The target is S-adenosylmethionine decarboxylase from Hyphomicrobiaceae, an enzyme of polyamine synthesis. The site considered here consists mostly of loops, with helices and a strand at its edges.

Target sequence: MIQHHHFIGRFEVTAPPLEGEKPYLEKWMRDLIEGQGMKVLSGPHVAFVDTPGNRGLTGVAIIETSHVAVHIWDEASPALVQLDFYTCGSLDKEAILAAVKPWGVAKAKFLVLDRERDVVELAAA

The starting design is a helical minibinder of 90 residues: GKSREERIAEALEEMARAEAEMKKSKSREEYQARLQELHAILDSGAVSSEEDYEALEAEIRSVRIGYGKLLRAKRRYERARRDLEEALAQ

Predicted structure:
Amino acid sequence: MIQHHHFIGRFEVTAPPLEGEKPYLEKWMRDLIEGQGMKVLSGPHVAFVDTPGNRGLTGVAIIETSHVAVHIWDEASPALVQLDFYTCGSLDKEAILAAVKPWGVAKAKFLVLDRERDVVELAAA
Amino acid sequence: GKSREERIAEALEEMARAEAEMKKSKSREEYQARLQELHAILDSGAVSSEEDYEALEAEIRSVRIGYGKLLRAKRRYERARRDLEEALAQ
Repeated sequence: MIQHHHFIGRFEVTAPPLEGEKPYLEKWMRDLIEGQGMKVLSGPHVAFVDTPGNRGLTGVAIIETSHVAVHIWDEASPALVQLDFYTCGSLDKEAILAAVKPWGVAKAKFLVLDRERDVVELAAA
Repeated sequence: GKSREERIAEALEEMARAEAEMKKSKSREEYQARLQELHAILDSGAVSSEEDYEALEAEIRSVRIGYGKLLRAKRRYERARRDLEEALAQ
């Protein structure tokens, strides 16, 4: 049976990757995805948005029938990070949290949803 | 609400604070170059000890913090300048 688990995380971080670190974020995403046992099918694709109020790095990857996205708003201190990790396999939320830790997490909130048959909360913190 | 005179004074004060902060910082180009240098060292495979990895990661975090302060100060200056222009146009 294929699982449909969706990690939705919001982090406030003191040292996010910034403009000029697109290759770092691409590798960060690839390492996170592959560390979950998933295969990257397209990307990761990383861009820097330099629009007032919306400045920051954004990344997205297509994985086997799923996706991962990370969005950073670096104009505030601490910076805002939004992370979506949708997987058709098992999801290791502790590995996701560990991957963000080097960015200096000041606050974290997340949900893990089961979307196989409905939209059901499996975990929250 | 705030008077026109109060908006002008607040904008000028914020512009001065932001400018002082920018003057204490390295340039955007200097921060970007330093980040590129540090990442190149990490990616090279030349770092073999955990202590050296931790030191480089800490330096990257320090550079990110300084660079972020510069970028936020520039944004505050731009916003305050816009606030001043709006107040003067009234």

All structures and binding effects described here are computed predictions, and none is an experimental result.

The binder faces the target's T14 to E21 loop with its second and third helices. From helix 2, R28 pairs with target E19, while L35 and H39 meet target E21. From helix 3, R61, R64 and Y67 lie along the same loop, and L71, R72 and R75 reach a neighbouring patch around target R55 and E75. Each mutant is compared with the current lead, initially this design.

R64M brings a large predicted loss. The binder's arginine forms a salt bridge with target E21, hydrogen-bonds to the backbone of A15 and packs against A15, P16 and P17. Methionine is long and flexible but lacks the charged, hydrogen-bonding tip, and the mutant has no reliably modelled binding position.

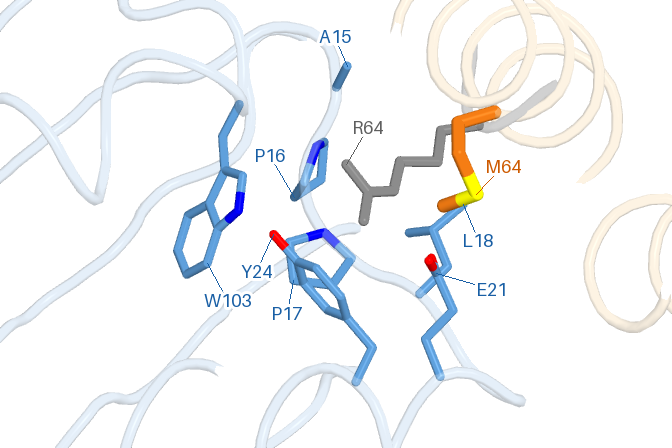
R64M overlaid on the earlier pose near target A15, P16, P17 and E21, with the old side chain gray, the new one orange and target residues blue. Only one of the repeated predictions is pictured each time, with dashes for its possible hydrogen bonds; the description keeps to bonds found in a majority of the models.

R64E is predicted to be very harmful, and no dependable complex emerges. In the original arrangement, glutamate would bring a negative charge toward target E21, probably turning an attraction into a repulsion.

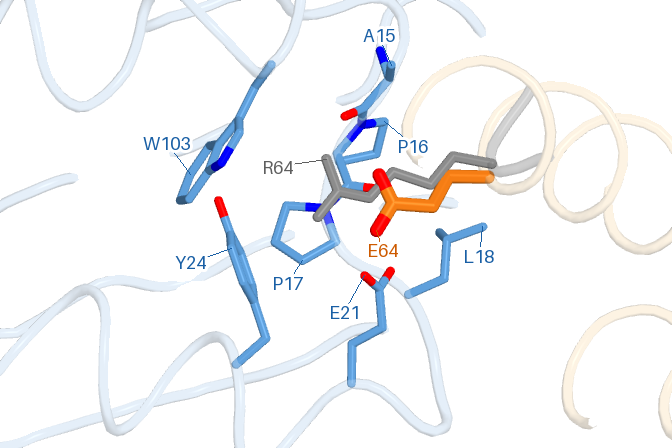
R64E overlaid on the earlier pose near target A15, P16, P17 and E21.

With I60K, the predicted loss is large. The binder's isoleucine only grazes target E21, and lysine might seem a natural partner for that acid, yet the mutant's placement becomes uncertain. So slight an original contact does not explain the result.

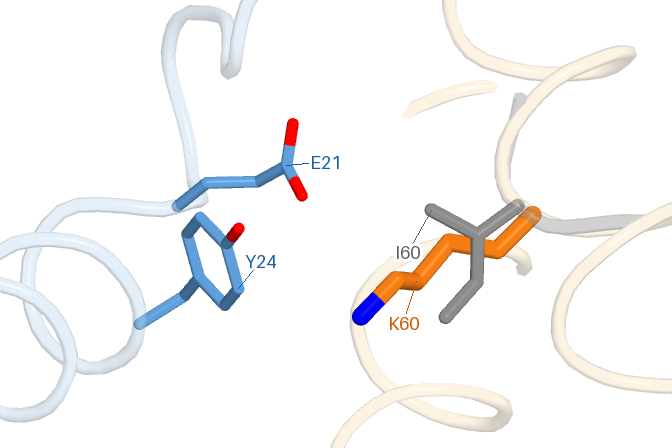
I60K overlaid on the earlier pose beside target E21 and Y24.

R64K also gives a large predicted loss, leaving no trustworthy pose. Lysine keeps the positive charge, but its small amino group offers less reach than arginine's broad, flat guanidinium. Charge alone seems insufficient to engage both target E21 and the A15 backbone.

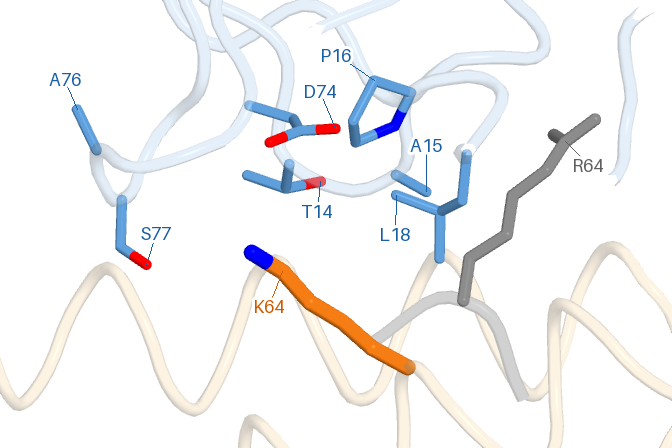
R64K with target T14, A15, P16, L18 and A76.

Y67E is predicted to be strongly harmful. The binder's tyrosine rests against target L18, and with glutamate in its place the complex is no longer well defined. A likely reason is that a broad ring covering a hydrophobic side chain gives way to an acid, close to the target's own acidic E19.

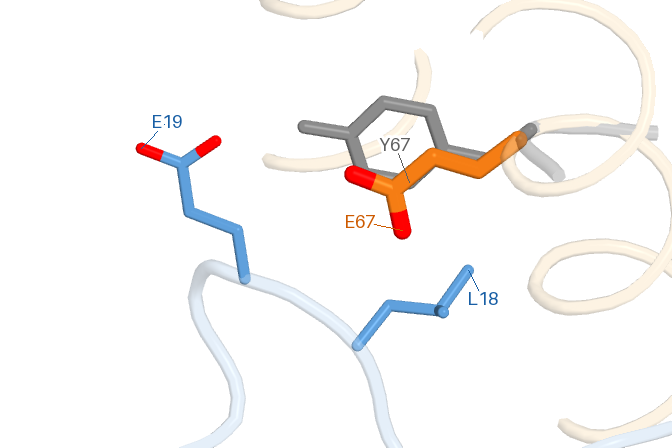
Y67E overlaid on the earlier pose beside target L18 and E19.

For R64L, the outcome is a large predicted loss, with no settled position on the target. Leucine could in principle pack against the target's prolines, but it can supply neither the salt bridge to E21 nor the hydrogen bond to A15.

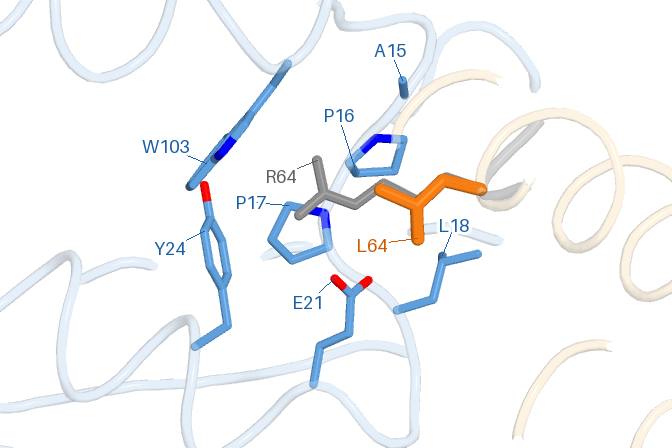
R64L overlaid on the earlier pose near target A15, P16, P17 and E21.

R64H is likewise predicted to be very harmful, and its placement is unreliable. Histidine can donate a hydrogen bond, but it is short and mostly uncharged at neutral pH, so it probably cannot span the target loop as arginine does.

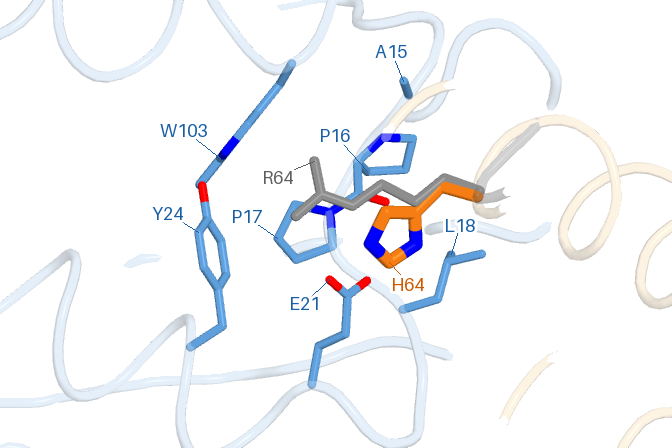
R64H overlaid on the earlier pose near target A15, P16, P17 and E21.

R75K is predicted to be harmless, though it offers no advantage. The binder's arginine forms salt bridges with target D50 and E75 and touches P52, but it also sits near the positive R55. Lysine keeps the E75 bridge and packs against that residue, giving up the other contacts along with the close approach to R55. These effects may roughly cancel, and the substitution is not carried forward.

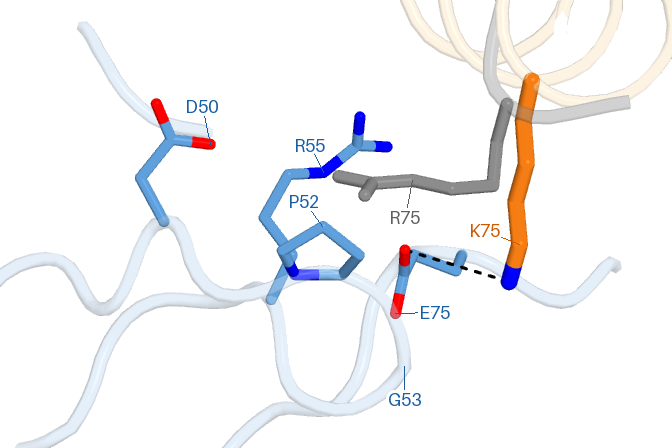
R75K with target D50, P52, R55 and E75.

R64Q leaves predicted binding about unchanged. The binder adopts a different pose, however, in which residue 64 makes a backbone hydrogen bond with target T14 and packs against A106 in place of arginine's contacts. This suggests an alternative fit, and does not show that glutamine can do arginine's job. The starting design remains the current lead.

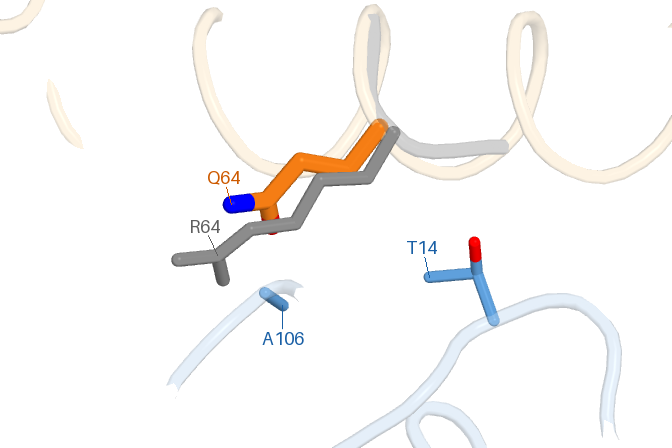
R64Q with target T14 and A106, the old binder overlaid on the new pose.

R64Y produces a large predicted loss and no credible docking arrangement. Tyrosine offers a ring for the target's prolines and a hydroxyl for hydrogen bonding, but no positive charge for E21. The original pose appears to depend on arginine's combination of length, charge and hydrogen-bond donors.

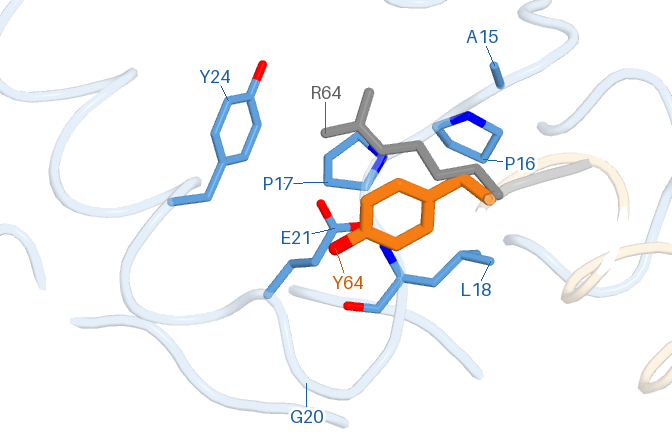
R64Y overlaid on the earlier pose near target A15, P16, P17 and E21.

I65E yields a large predicted gain. Isoleucine and glutamate both merely brush target T14 and A15, so the local contacts do not account for it. Elsewhere, binder Q32 gains a hydrogen bond to the backbone of target E19, binder D43 meets target K27, and binder R61 packs against target P102. Binder H39 stops packing on target E21, and binder L71 leaves target R55.

Glutamate may suit a partly exposed helical position better than isoleucine and let the binder settle slightly differently, although this is only an inference. The I65E mutant becomes the current lead, and later substitutions are made on it.

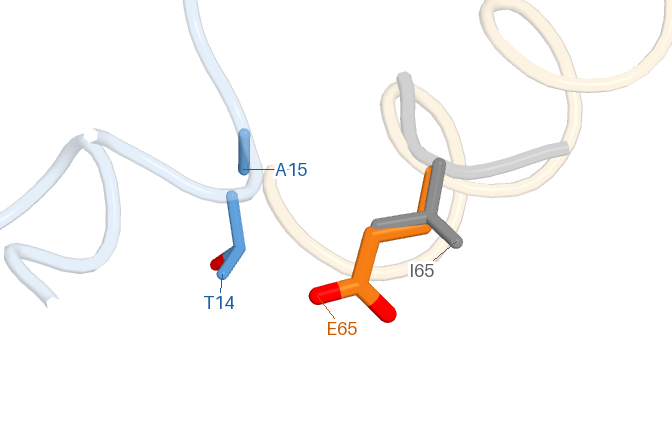
I65E beside target T14 and A15.

R28L is predicted to be harmful. The binder's arginine forms a salt bridge with target E19, whereas leucine finds no lasting contact. Binder Q32 and Y67 also lose their hydrogen bonds to the E19 backbone, though Y67 picks up one to the backbone of G20. The salt bridge may help hold this stretch of loop where the other side chains can reach it.

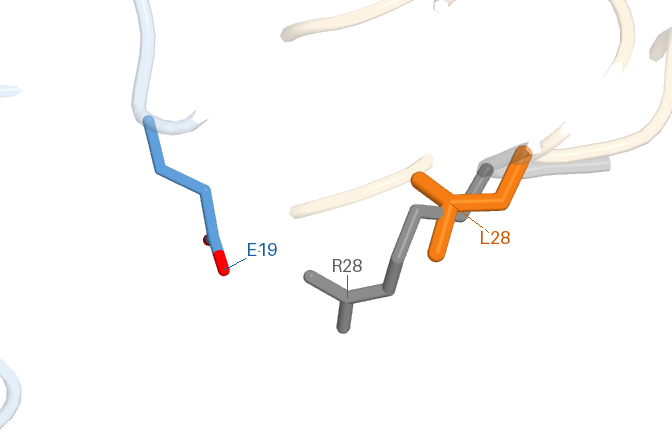
R28L beside target E19.

A large predicted loss follows from L71K. In the current lead, the binder's leucine packs against target L18; lysine trades that contact for a salt bridge with target D74. Binder R64 gains contact with L18 but leaves target Y24, and binder H39 packs on target E21 again. The hydrogen bonds from binder Q32 and Y67 to the E19 backbone disappear. The new ion pair seems a poor exchange for hydrophobic packing and a well-held loop.

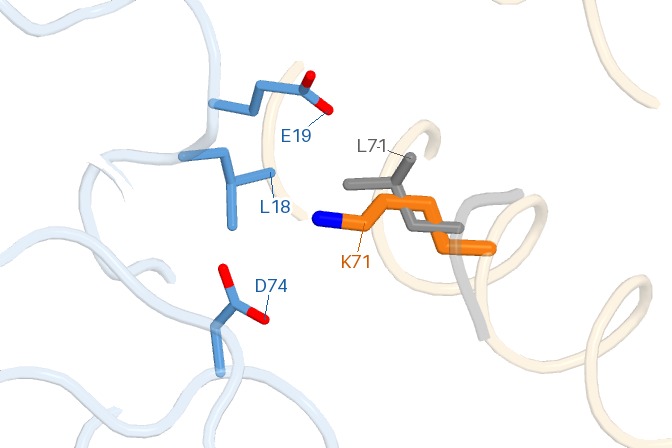
L71K with target L18, E19 and D74.

R75K, now made on the I65E lead, is predicted to be very harmful. Here the binder's arginine packs against target R55, despite their like charges, and forms a salt bridge with D74. Lysine does neither and only skims target E75. Farther away, binder D43 and R61 lose their contacts with target K27 and P102, and binder Q32 exchanges its bond to the E19 backbone for another bond to that residue. Added packing by binder H39 and R64 apparently does not compensate.

The same substitution is neutral in the starting design, where lysine has a salt bridge to make. An earlier result therefore needs rechecking once the interface shifts.

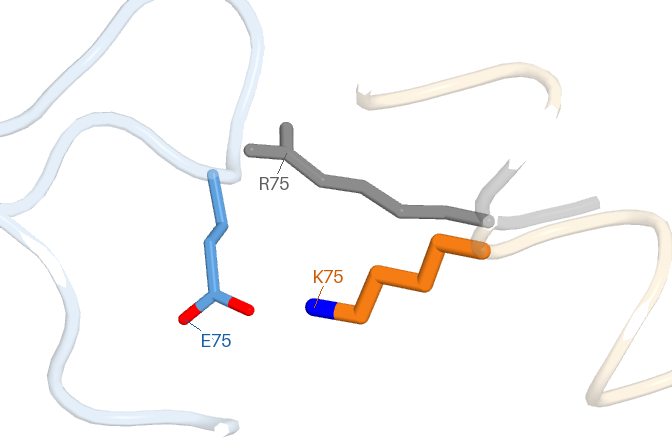
R75K beside target E75, the old binder overlaid on the new pose.

R75Y is predicted to be helpful. Tyrosine gives up the salt bridge to target D74 but packs against both R55 and E75, and binder E78 gains a salt bridge with R55. A neutral ring plausibly keeps the broad contact surface that arginine has and lysine lacks, without placing a positive charge next to R55. This mutant, carrying I65E and R75Y, becomes the current lead.

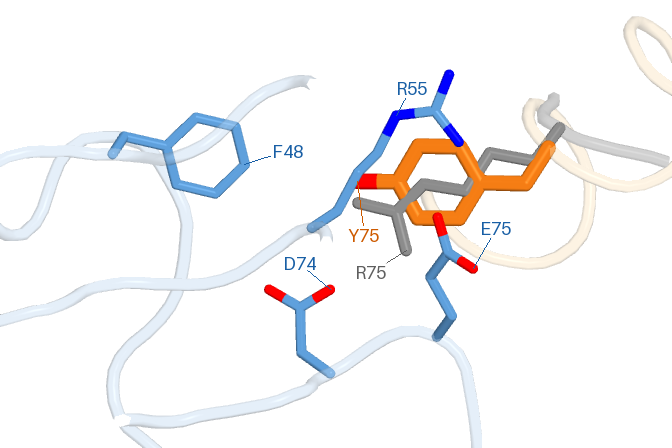
R75Y with target F48, R55, D74 and E75.

E65H is predicted to be harmless, with no clear gain. Histidine packs against target A15, which glutamate only brushes. Binder Q32 and R64 add contacts with target G20 and L18, respectively, while binder R61 loses target P102. Since histidine does about as well, the advantage over isoleucine probably does not require a negative charge. Glutamate is retained.

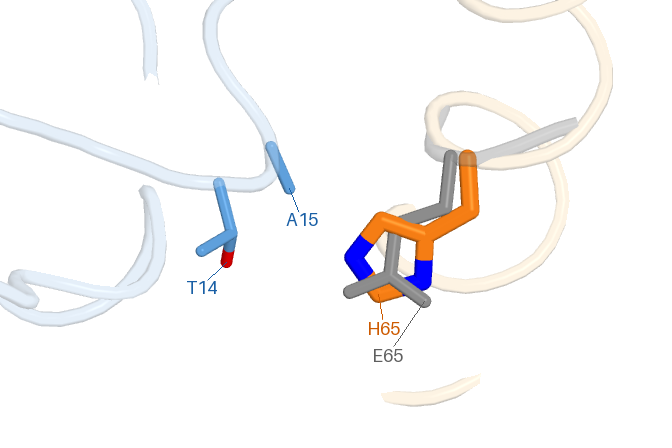
E65H beside target T14 and A15.

The best design overall carries I65E and R75Y, with a large predicted gain over the start and a confidently modelled interface.

Final sequence: GKSREERIAEALEEMARAEAEMKKSKSREEYQARLQELHAILDSGAVSSEEDYEALEAEIRSVREGYGKLLRAKYRYERARRDLEEALAQ

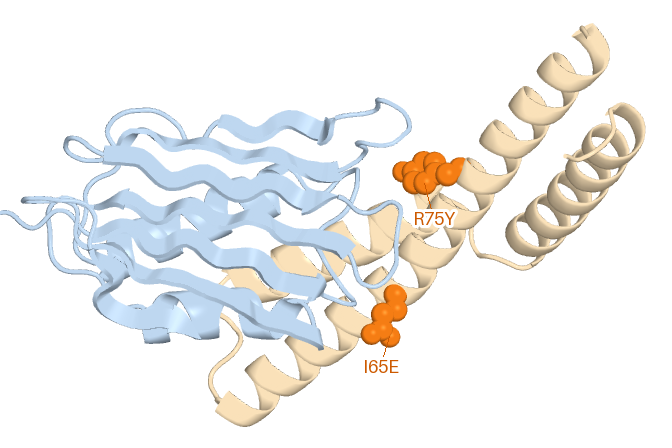
The whole final complex, with the target pale blue, the binder pale orange and the side chains that differ from the start as orange spheres.

The predictions favor a binder that holds the target's A15 to E21 loop through both polar and hydrophobic contacts. Arginine at binder position 64 is central, lying along target A15, P16, P17 and Y24 and pairing with E21; no replacement tried reliably keeps that pose. Target E19 is best served by binder R28 at its side chain and by Q32 and Y67 at its backbone. Target L18 calls for hydrophobic cover, supplied by the binder's Y67 ring and L71. Binder L35 and H39 also meet target E21, although their roles are untested.

Around this core, the predictions favor glutamate or histidine over isoleucine at binder position 65, and tyrosine at 75, with binder E78 pairing with target R55. They disfavor removing the binder's arginines at 28 and 64, replacing the residues that cover L18 with charged ones, and putting lysine at 60 or, once E65 is present, at 75. A nearby acid on the target is not reason enough to add a positive charge, especially at the expense of existing packing.